A tryptophan on one helix, with a lysine-rich hairpin nearby, is the landmark of this site. The target is an ArnR1-like winged helix-turn-helix domain-containing protein from a Candidatus Bathyarchaeota archaeon, and the binder is an antibody Fv. All structures and binding effects here are predicted by computer, not measured in a laboratory.

Target: MKRSRLEICIDILQTVNKGYHKPTRIMYKSNLSWIPLCETLNFLIGQGALEVKKIGKKKKYYITEKGKEILEYYEQLKRILMEKTEFPRV

Starting binder: VH: EVQLVESGGGLVQPGGSLRLSCAASGFTISDYYMHWVRQAPGKGLEWVASINPSSGSTSYADSVKGRFTISADTSKNTAYLQMNSLRAEDTAVYYCARDGDYLVPSDLGDPIEYWGQGTLVTVSS VL: DIQMTQSPSSLSASVGDRVTITCRASQSDGGYNLAWYQQKPGKAPKLLIYSALLLQSGVPSRFSGSRSGTDFTLTISSLQPEDFATYYCQQDDDSGIITFGQGTKVELK

Folding the sequences together gives this model.
């Protein structure tokens, strides 16, 4: 089953938040091929959700405060959707 | 725009020394890895040395270790290759080169994108 | 140390031909740290492909890169007169060592 673009973004953000910073590690942990990974990383950097750091020649990807906020809102949305509430009276 | 201009090549005897210069313009060399890549007449490309001018970190091909020194003077925006104990097999066109600057990566950084015109070093008696 | 074997060393082709050049790395890792360069006589090399698969800006779409395990491939889908040149692959290792393939000369048949 194909993930939505949002789900792929969340998977990458979660992966990076867990401490995976190398592109090839992020690729494997997020179940992506190379080109979709590169496109999504570029998108998330452009949105300010990820940042790239050069350590020597190597590039590593880190989650920003905005990226962490996105993860928090996503989890809140899931919890609210699954939250049991009183049904309105008819 | 980005330009790299090598100079300092010429004819030198075996055992001699020579210093190559790479004048950079259109960018600040402390922001990028700089490289020397050589090509013997009729042969392929051979990487020689790299420097990160901001940290001073360097790397060298085994064929030149102990004989060549890469350096940078950020105030002159210039990289250098000091070549000592030259041998006939060091005869080549020497290119100065700089990494590209791409958002989308490899695990090991950006590829070489910008090259100078090359300067010829001939080591012959 | 990563050893790279580029093949073929030369080939003859006609305008319009599909040309394939292979660079094989000695070690199987999951990386995409390979670039392809074109060099014409008397000129500096020109970057064509980076990250094994990505086309450099301004490079015609007839050029493409691919990877299968330790085999990296440059393909020219329909050879043009300006494509007769020598092609090199290039890879970095973790210690900052840069390695070029031996080169592939593409000549007019």

Numbering is sequential along each chain. Binder residues are marked HC (heavy chain) or LC (light chain), and unmarked residues are the target's. Each design is compared with the template, the best binder so far.

## Design 1

Problem: HC Asp107 hydrogen-bonds to Thr24, and LC Asp92 forms a salt bridge with Lys57. What do HC D107N and LC D92I do?

Solution: Predicted binding is weaker, and no reliable pose emerges. Both swaps remove negative charge, which may matter beside so many lysines.

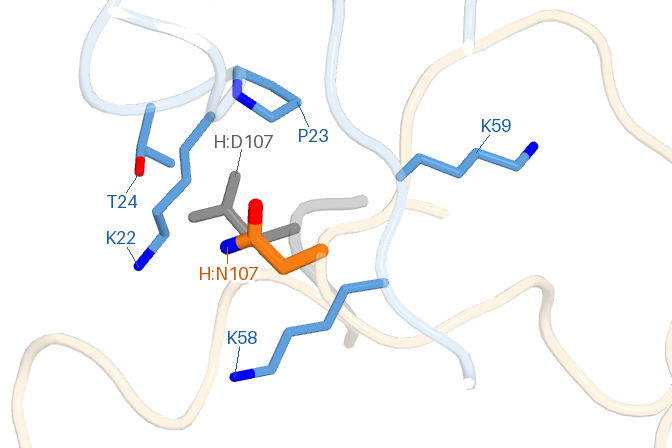
HC D107N is overlaid on the template's pose near Thr24, with the old side chain gray, the new one orange and target residues blue. Only one of the repeated predictions is pictured each time, with dashes for its possible hydrogen bonds; the discussion ignores those that don't recur across predictions.

## Design 2

Problem: HC Pro105 rests against Pro23, Cys38 and Tyr61, and HC Leu108 against Lys58. How do HC P105I and HC L108G fare?

Solution: Computed binding goes up sharply, making this the template. HC Ile105 lies against Lys59 and hydrogen-bonds to Tyr61 through its backbone, while HC Gly108 makes little contact. HC Val104 gains Leu41, HC Ser106 gains Trp34, and HC Asp101 switches from Lys54 to Lys59. Replacing proline frees a backbone NH and glycine adds flexibility, so together they may let CDR-H3 settle better.

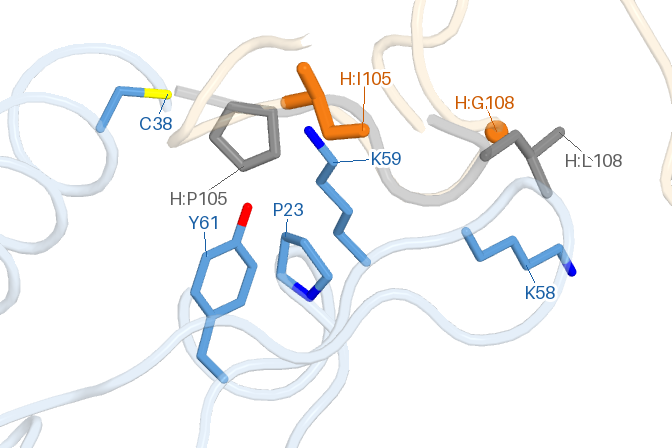
HC P105I and HC L108G are shown with Pro23, Cys38, Lys58, Lys59 and Tyr61.

## Design 3

Problem: HC Ser106 touches Trp34, while HC Asp110 bonds to Lys57 through its backbone and pairs with Lys59. What follows from HC S106Y and HC D110G?

Solution: This is a much poorer predicted binder, with an uncertain pose. Tyrosine may crowd Trp34, and glycine cannot form the salt bridge.

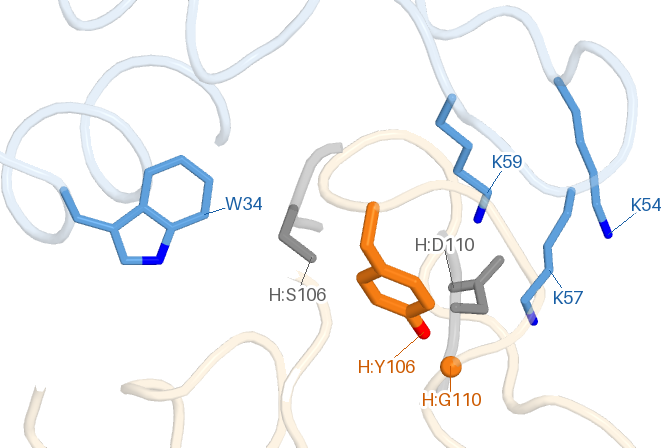
HC S106Y and HC D110G are overlaid on the template's pose near Trp34 and Lys59.

## Design 4

Problem: HC Leu103 makes a backbone hydrogen bond to Tyr61, and LC Leu54 touches Cys38. What about HC L103W with LC L54F?

Solution: The design is predicted to bind far more weakly. LC Phe54 adds contact with Trp34 and Ile35, but HC Trp103 loses the Tyr61 bond, and HC Val104 cedes Cys38 and Leu41 to HC Ile105. The added bulk probably shifts the loop.

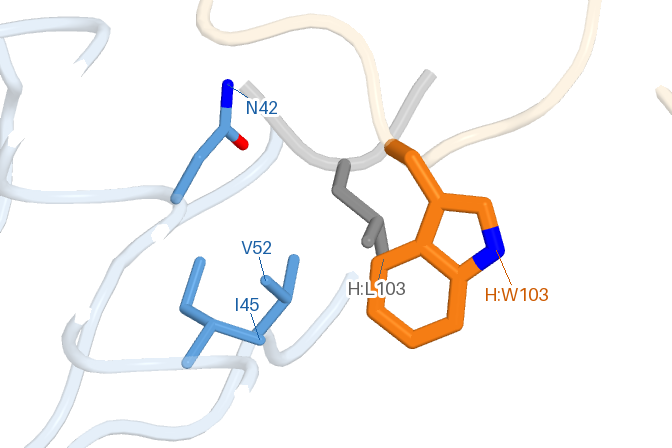
HC L103W is shown with Asn42, Ile45 and Val52.

## Design 5

Problem: HC Asp110 holds Lys57 and Lys59, whereas LC Asp92 now only grazes Lys57. What happens with HC D110S and LC D92E?

Solution: Computed binding goes down. The longer LC Glu92 reaches Lys57 for a salt bridge, but HC Ser110 gives up both of the aspartate's bonds. That loss seems to outweigh the gain.

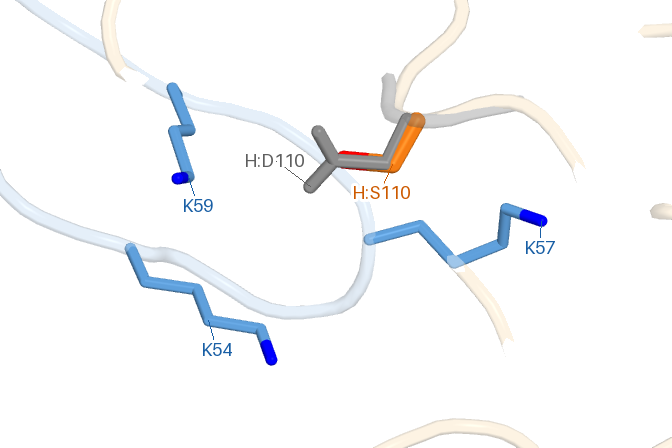
HC D110S is shown with Lys54, Lys57 and Lys59.

## Design 6

Problem: HC Gly108 brushes Lys57 and Lys58, and LC Tyr32 lies against Met27 and Trp34. How do HC G108E and LC Y32W affect binding?

Solution: The pair is predicted to be very harmful, leaving the pose in doubt. Glutamate may restrict the loop despite its complementary charge, or tryptophan may be too large.

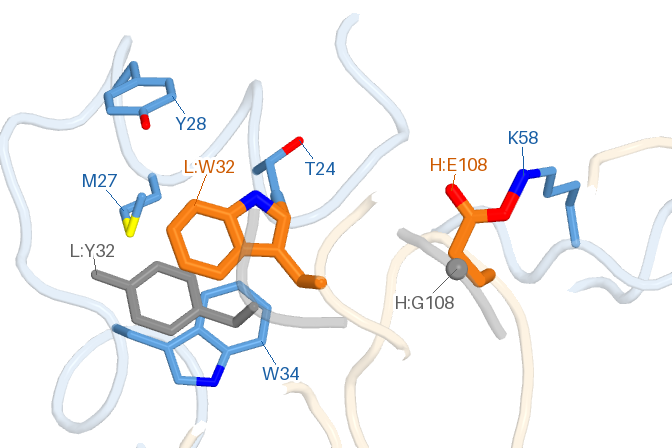
HC G108E and LC Y32W are shown with Met27, Trp34 and Lys58.

## Design 7

Problem: HC Ile105 contacts Lys59 and bonds to Tyr61, while LC Asp92 skims Lys57. What comes of HC I105T and LC D92L?

Solution: Predicted binding is stronger, and both swaps enter the template. HC Thr105 keeps the backbone bond to Tyr61 without leaning on Lys59, and LC Leu92 nestles against Lys57. Leucine may suit the lysine's hydrocarbon stem, though either swap could supply the gain.

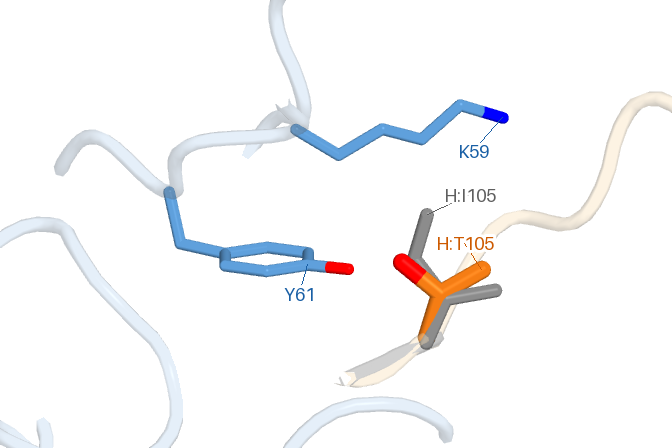
HC I105T is shown with Lys59 and Tyr61.

## Design 8

Problem: HC Leu103 touches Ile45 and bonds to Tyr61, and HC Gly109 grazes Lys57 and Lys59. How do HC L103Y and HC G109S perform?

Solution: Computed binding drops steeply, and the placement is unreliable. As with tryptophan earlier, an aromatic ring may not fit at HC 103, though losing glycine could also contribute.

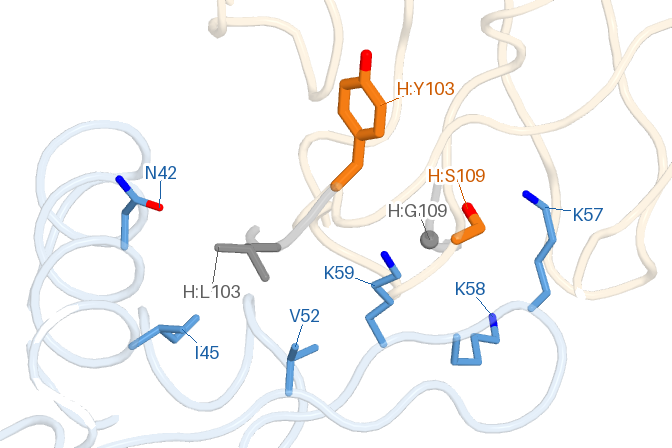
HC L103Y and HC G109S are overlaid on the template's pose near Ile45, Lys57 and Lys59.

## Design 9

Problem: HC Tyr32 has no lasting target contact, and HC Gly109 has little. What do HC Y32L and HC G109A change?

Solution: Predicted binding is much weaker. The new side chains scarcely reach the target. HC Asp31 gains a salt bridge to Lys54, but HC Thr105 loses its Tyr61 bond and HC Asp107 its bond to Thr24's backbone. This suggests an altered loop shape.

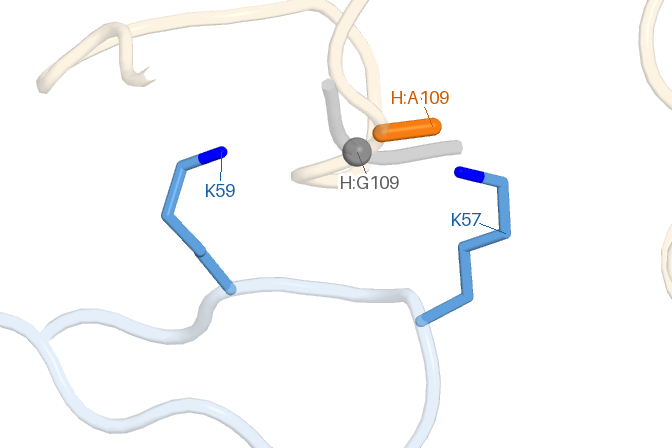
HC G109A is shown with Lys57 and Lys59.

## Design 10

Problem: The backbone of HC Tyr102 bonds to Lys59, and HC Gly109 sits near Lys57 and Lys59. What results from HC Y102S and HC G109L?

Solution: The swaps are predicted to be very harmful, and no dependable pose forms. Losing either the ring or the flexible glycine could unsettle CDR-H3.

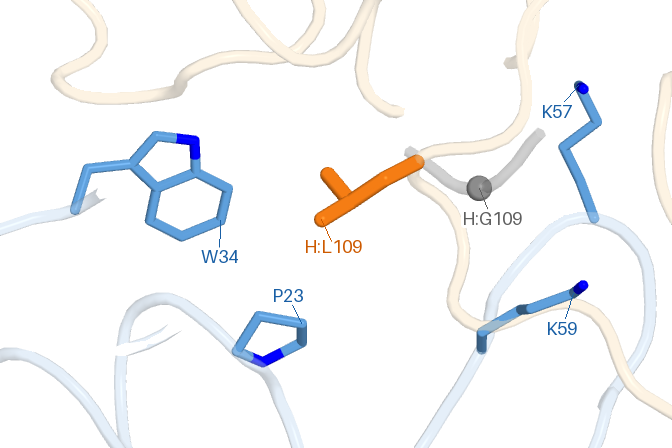
HC G109L is overlaid on the template's pose near Lys57 and Lys59.

## Design 11

Problem: HC Asp99 pairs with Lys57, and LC Ser51 has a backbone hydrogen bond to Trp34. How do HC D99Y and LC S51N fare?

Solution: The result is a far poorer predicted binder whose position is uncertain. Tyrosine cannot replace the salt bridge, and asparagine may crowd Trp34.

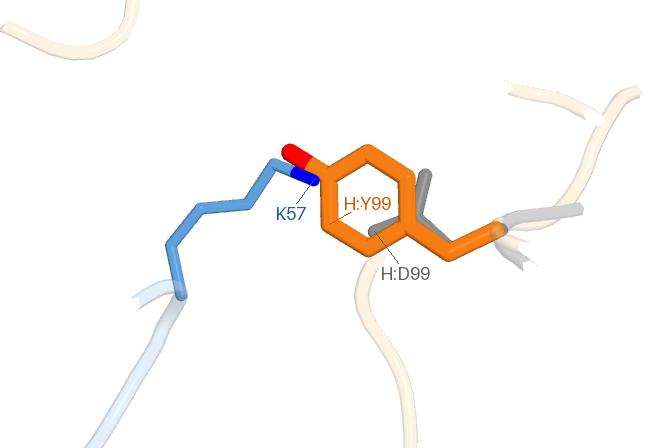
HC D99Y is overlaid on the template's pose beside Lys57.

## Design 12

Problem: HC Gly109 lightly touches Lys57 and Lys59, while LC Tyr32 spans Met27 and Trp34. What about HC G109N with LC Y32M?

Solution: Computed binding falls a long way. LC Met32 keeps only Trp34, and HC Asn109 adds little. The backbone bonds from HC Thr105 to Tyr61 and HC Asp110 to Lys57 disappear, so reduced packing and loop distortion may both count.

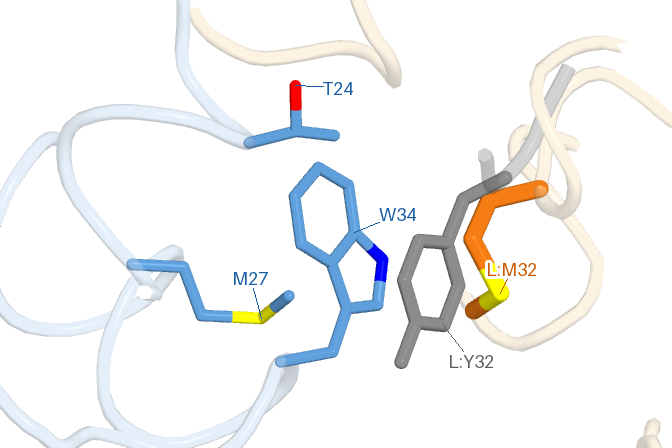
LC Y32M is shown with Thr24, Met27 and Trp34.

## Design 13

Problem: HC Tyr102 bonds to Lys59, and HC Val104 sits against Cys38, Leu41 and Asn42. What follows from HC Y102I and HC V104I?

Solution: This design is predicted to bind much more weakly. Yet HC Ile102 retains the backbone bond, and HC Ile104 keeps its neighbors and adds Tyr61. The contacts do not explain the drop.

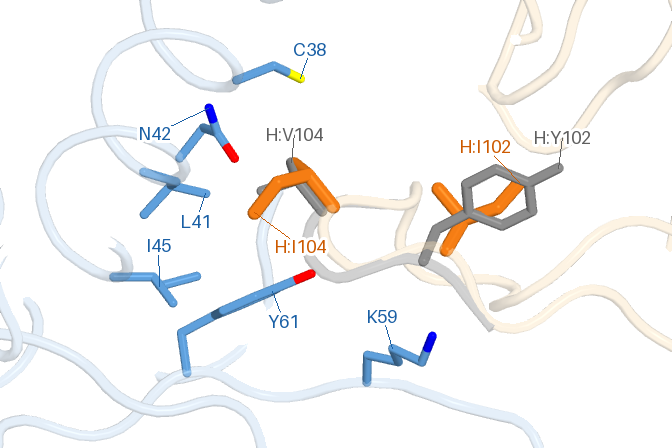
HC Y102I and HC V104I are shown with Cys38, Leu41, Asn42, Lys59 and Tyr61.

## Design 14

Problem: HC Asp31 brushes Lys54, and HC Gly109 brushes Lys57 and Lys59. What do HC D31K and HC G109R do?

Solution: Predicted binding is far weaker. HC Lys31 stays peripheral and HC Arg109 leans on Lys57, while HC Asp110 loses its bond to that lysine. Charge repulsion is plausible, as is the loss of glycine.

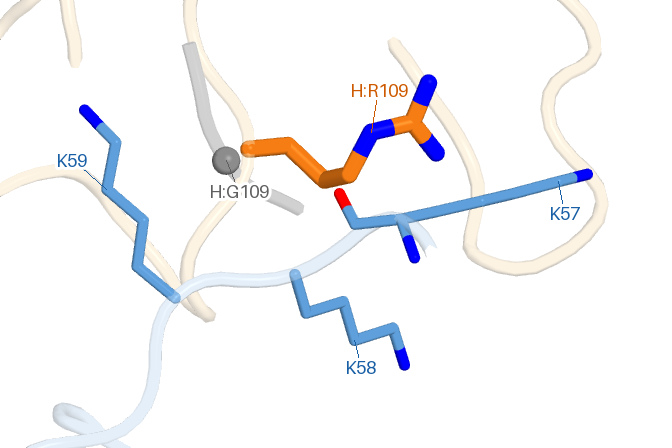
HC G109R is shown with Lys57, Lys58 and Lys59.

## Design 15

Problem: HC Ser106 meets Trp34, and HC Gly109 skims the hairpin. What happens with HC S106N and HC G109N?

Solution: Computed binding goes down sharply, without a trustworthy pose. Both positions may need to stay small.

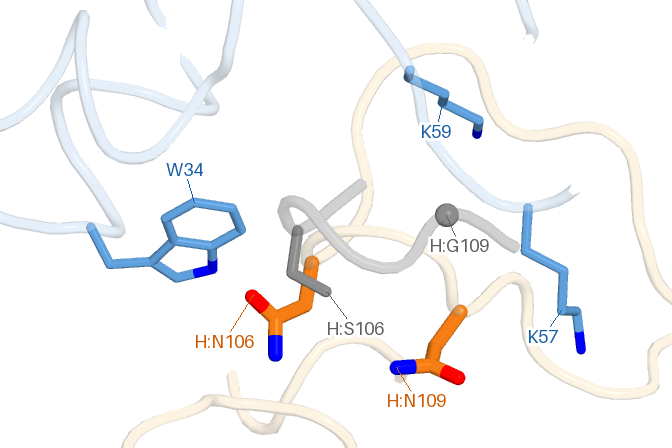
HC S106N and HC G109N are overlaid on the template's pose near Trp34, Lys57 and Lys59.

## What the target wants

Design 7 is the best overall, carrying HC P105T, HC L108G and LC D92L. It is predicted to bind far more tightly than the starting binder, with a confidently modelled interface.

Final binder: VH: EVQLVESGGGLVQPGGSLRLSCAASGFTISDYYMHWVRQAPGKGLEWVASINPSSGSTSYADSVKGRFTISADTSKNTAYLQMNSLRAEDTAVYYCARDGDYLVTSDGGDPIEYWGQGTLVTVSS VL: DIQMTQSPSSLSASVGDRVTITCRASQSDGGYNLAWYQQKPGKAPKLLIYSALLLQSGVPSRFSGSRSGTDFTLTISSLQPEDFATYYCQQLDDSGIITFGQGTKVELK

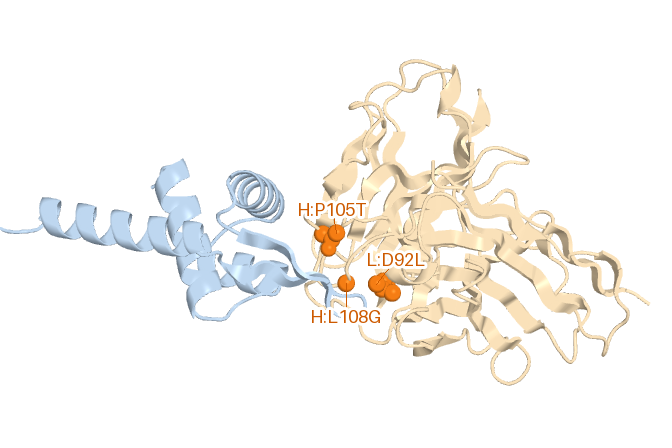
The final complex shows the target in pale blue, the binder in pale orange and the changed side chains as orange spheres.

The predictions favor a CDR-H3 whose backbone bonds to Lys59 and Tyr61 through HC Tyr102, HC Leu103 and HC Thr105. Modest aliphatic side chains suit the nearby helix, with HC Leu103 on Ile45 and HC Val104 on Cys38 and Leu41. Around Trp34, they favor LC Tyr32, LC Leu53 and small serines at HC 106 and LC 51.

Acidic residues meet the lysines: HC Asp99 at Lys57, HC Asp101 and HC Asp110 at Lys59, and LC Asp94 at Lys58. HC Asp107 holds Thr24, while LC 92 can be leucine.

The predictions also favor glycine at HC 108 and especially HC 109, where every replacement comes with much weaker computed binding. They discourage aromatics at HC 103, losing HC Tyr102 or HC Asp110, and adding positive charge near the hairpin. Because every design pairs two swaps, each single-position preference remains an inference.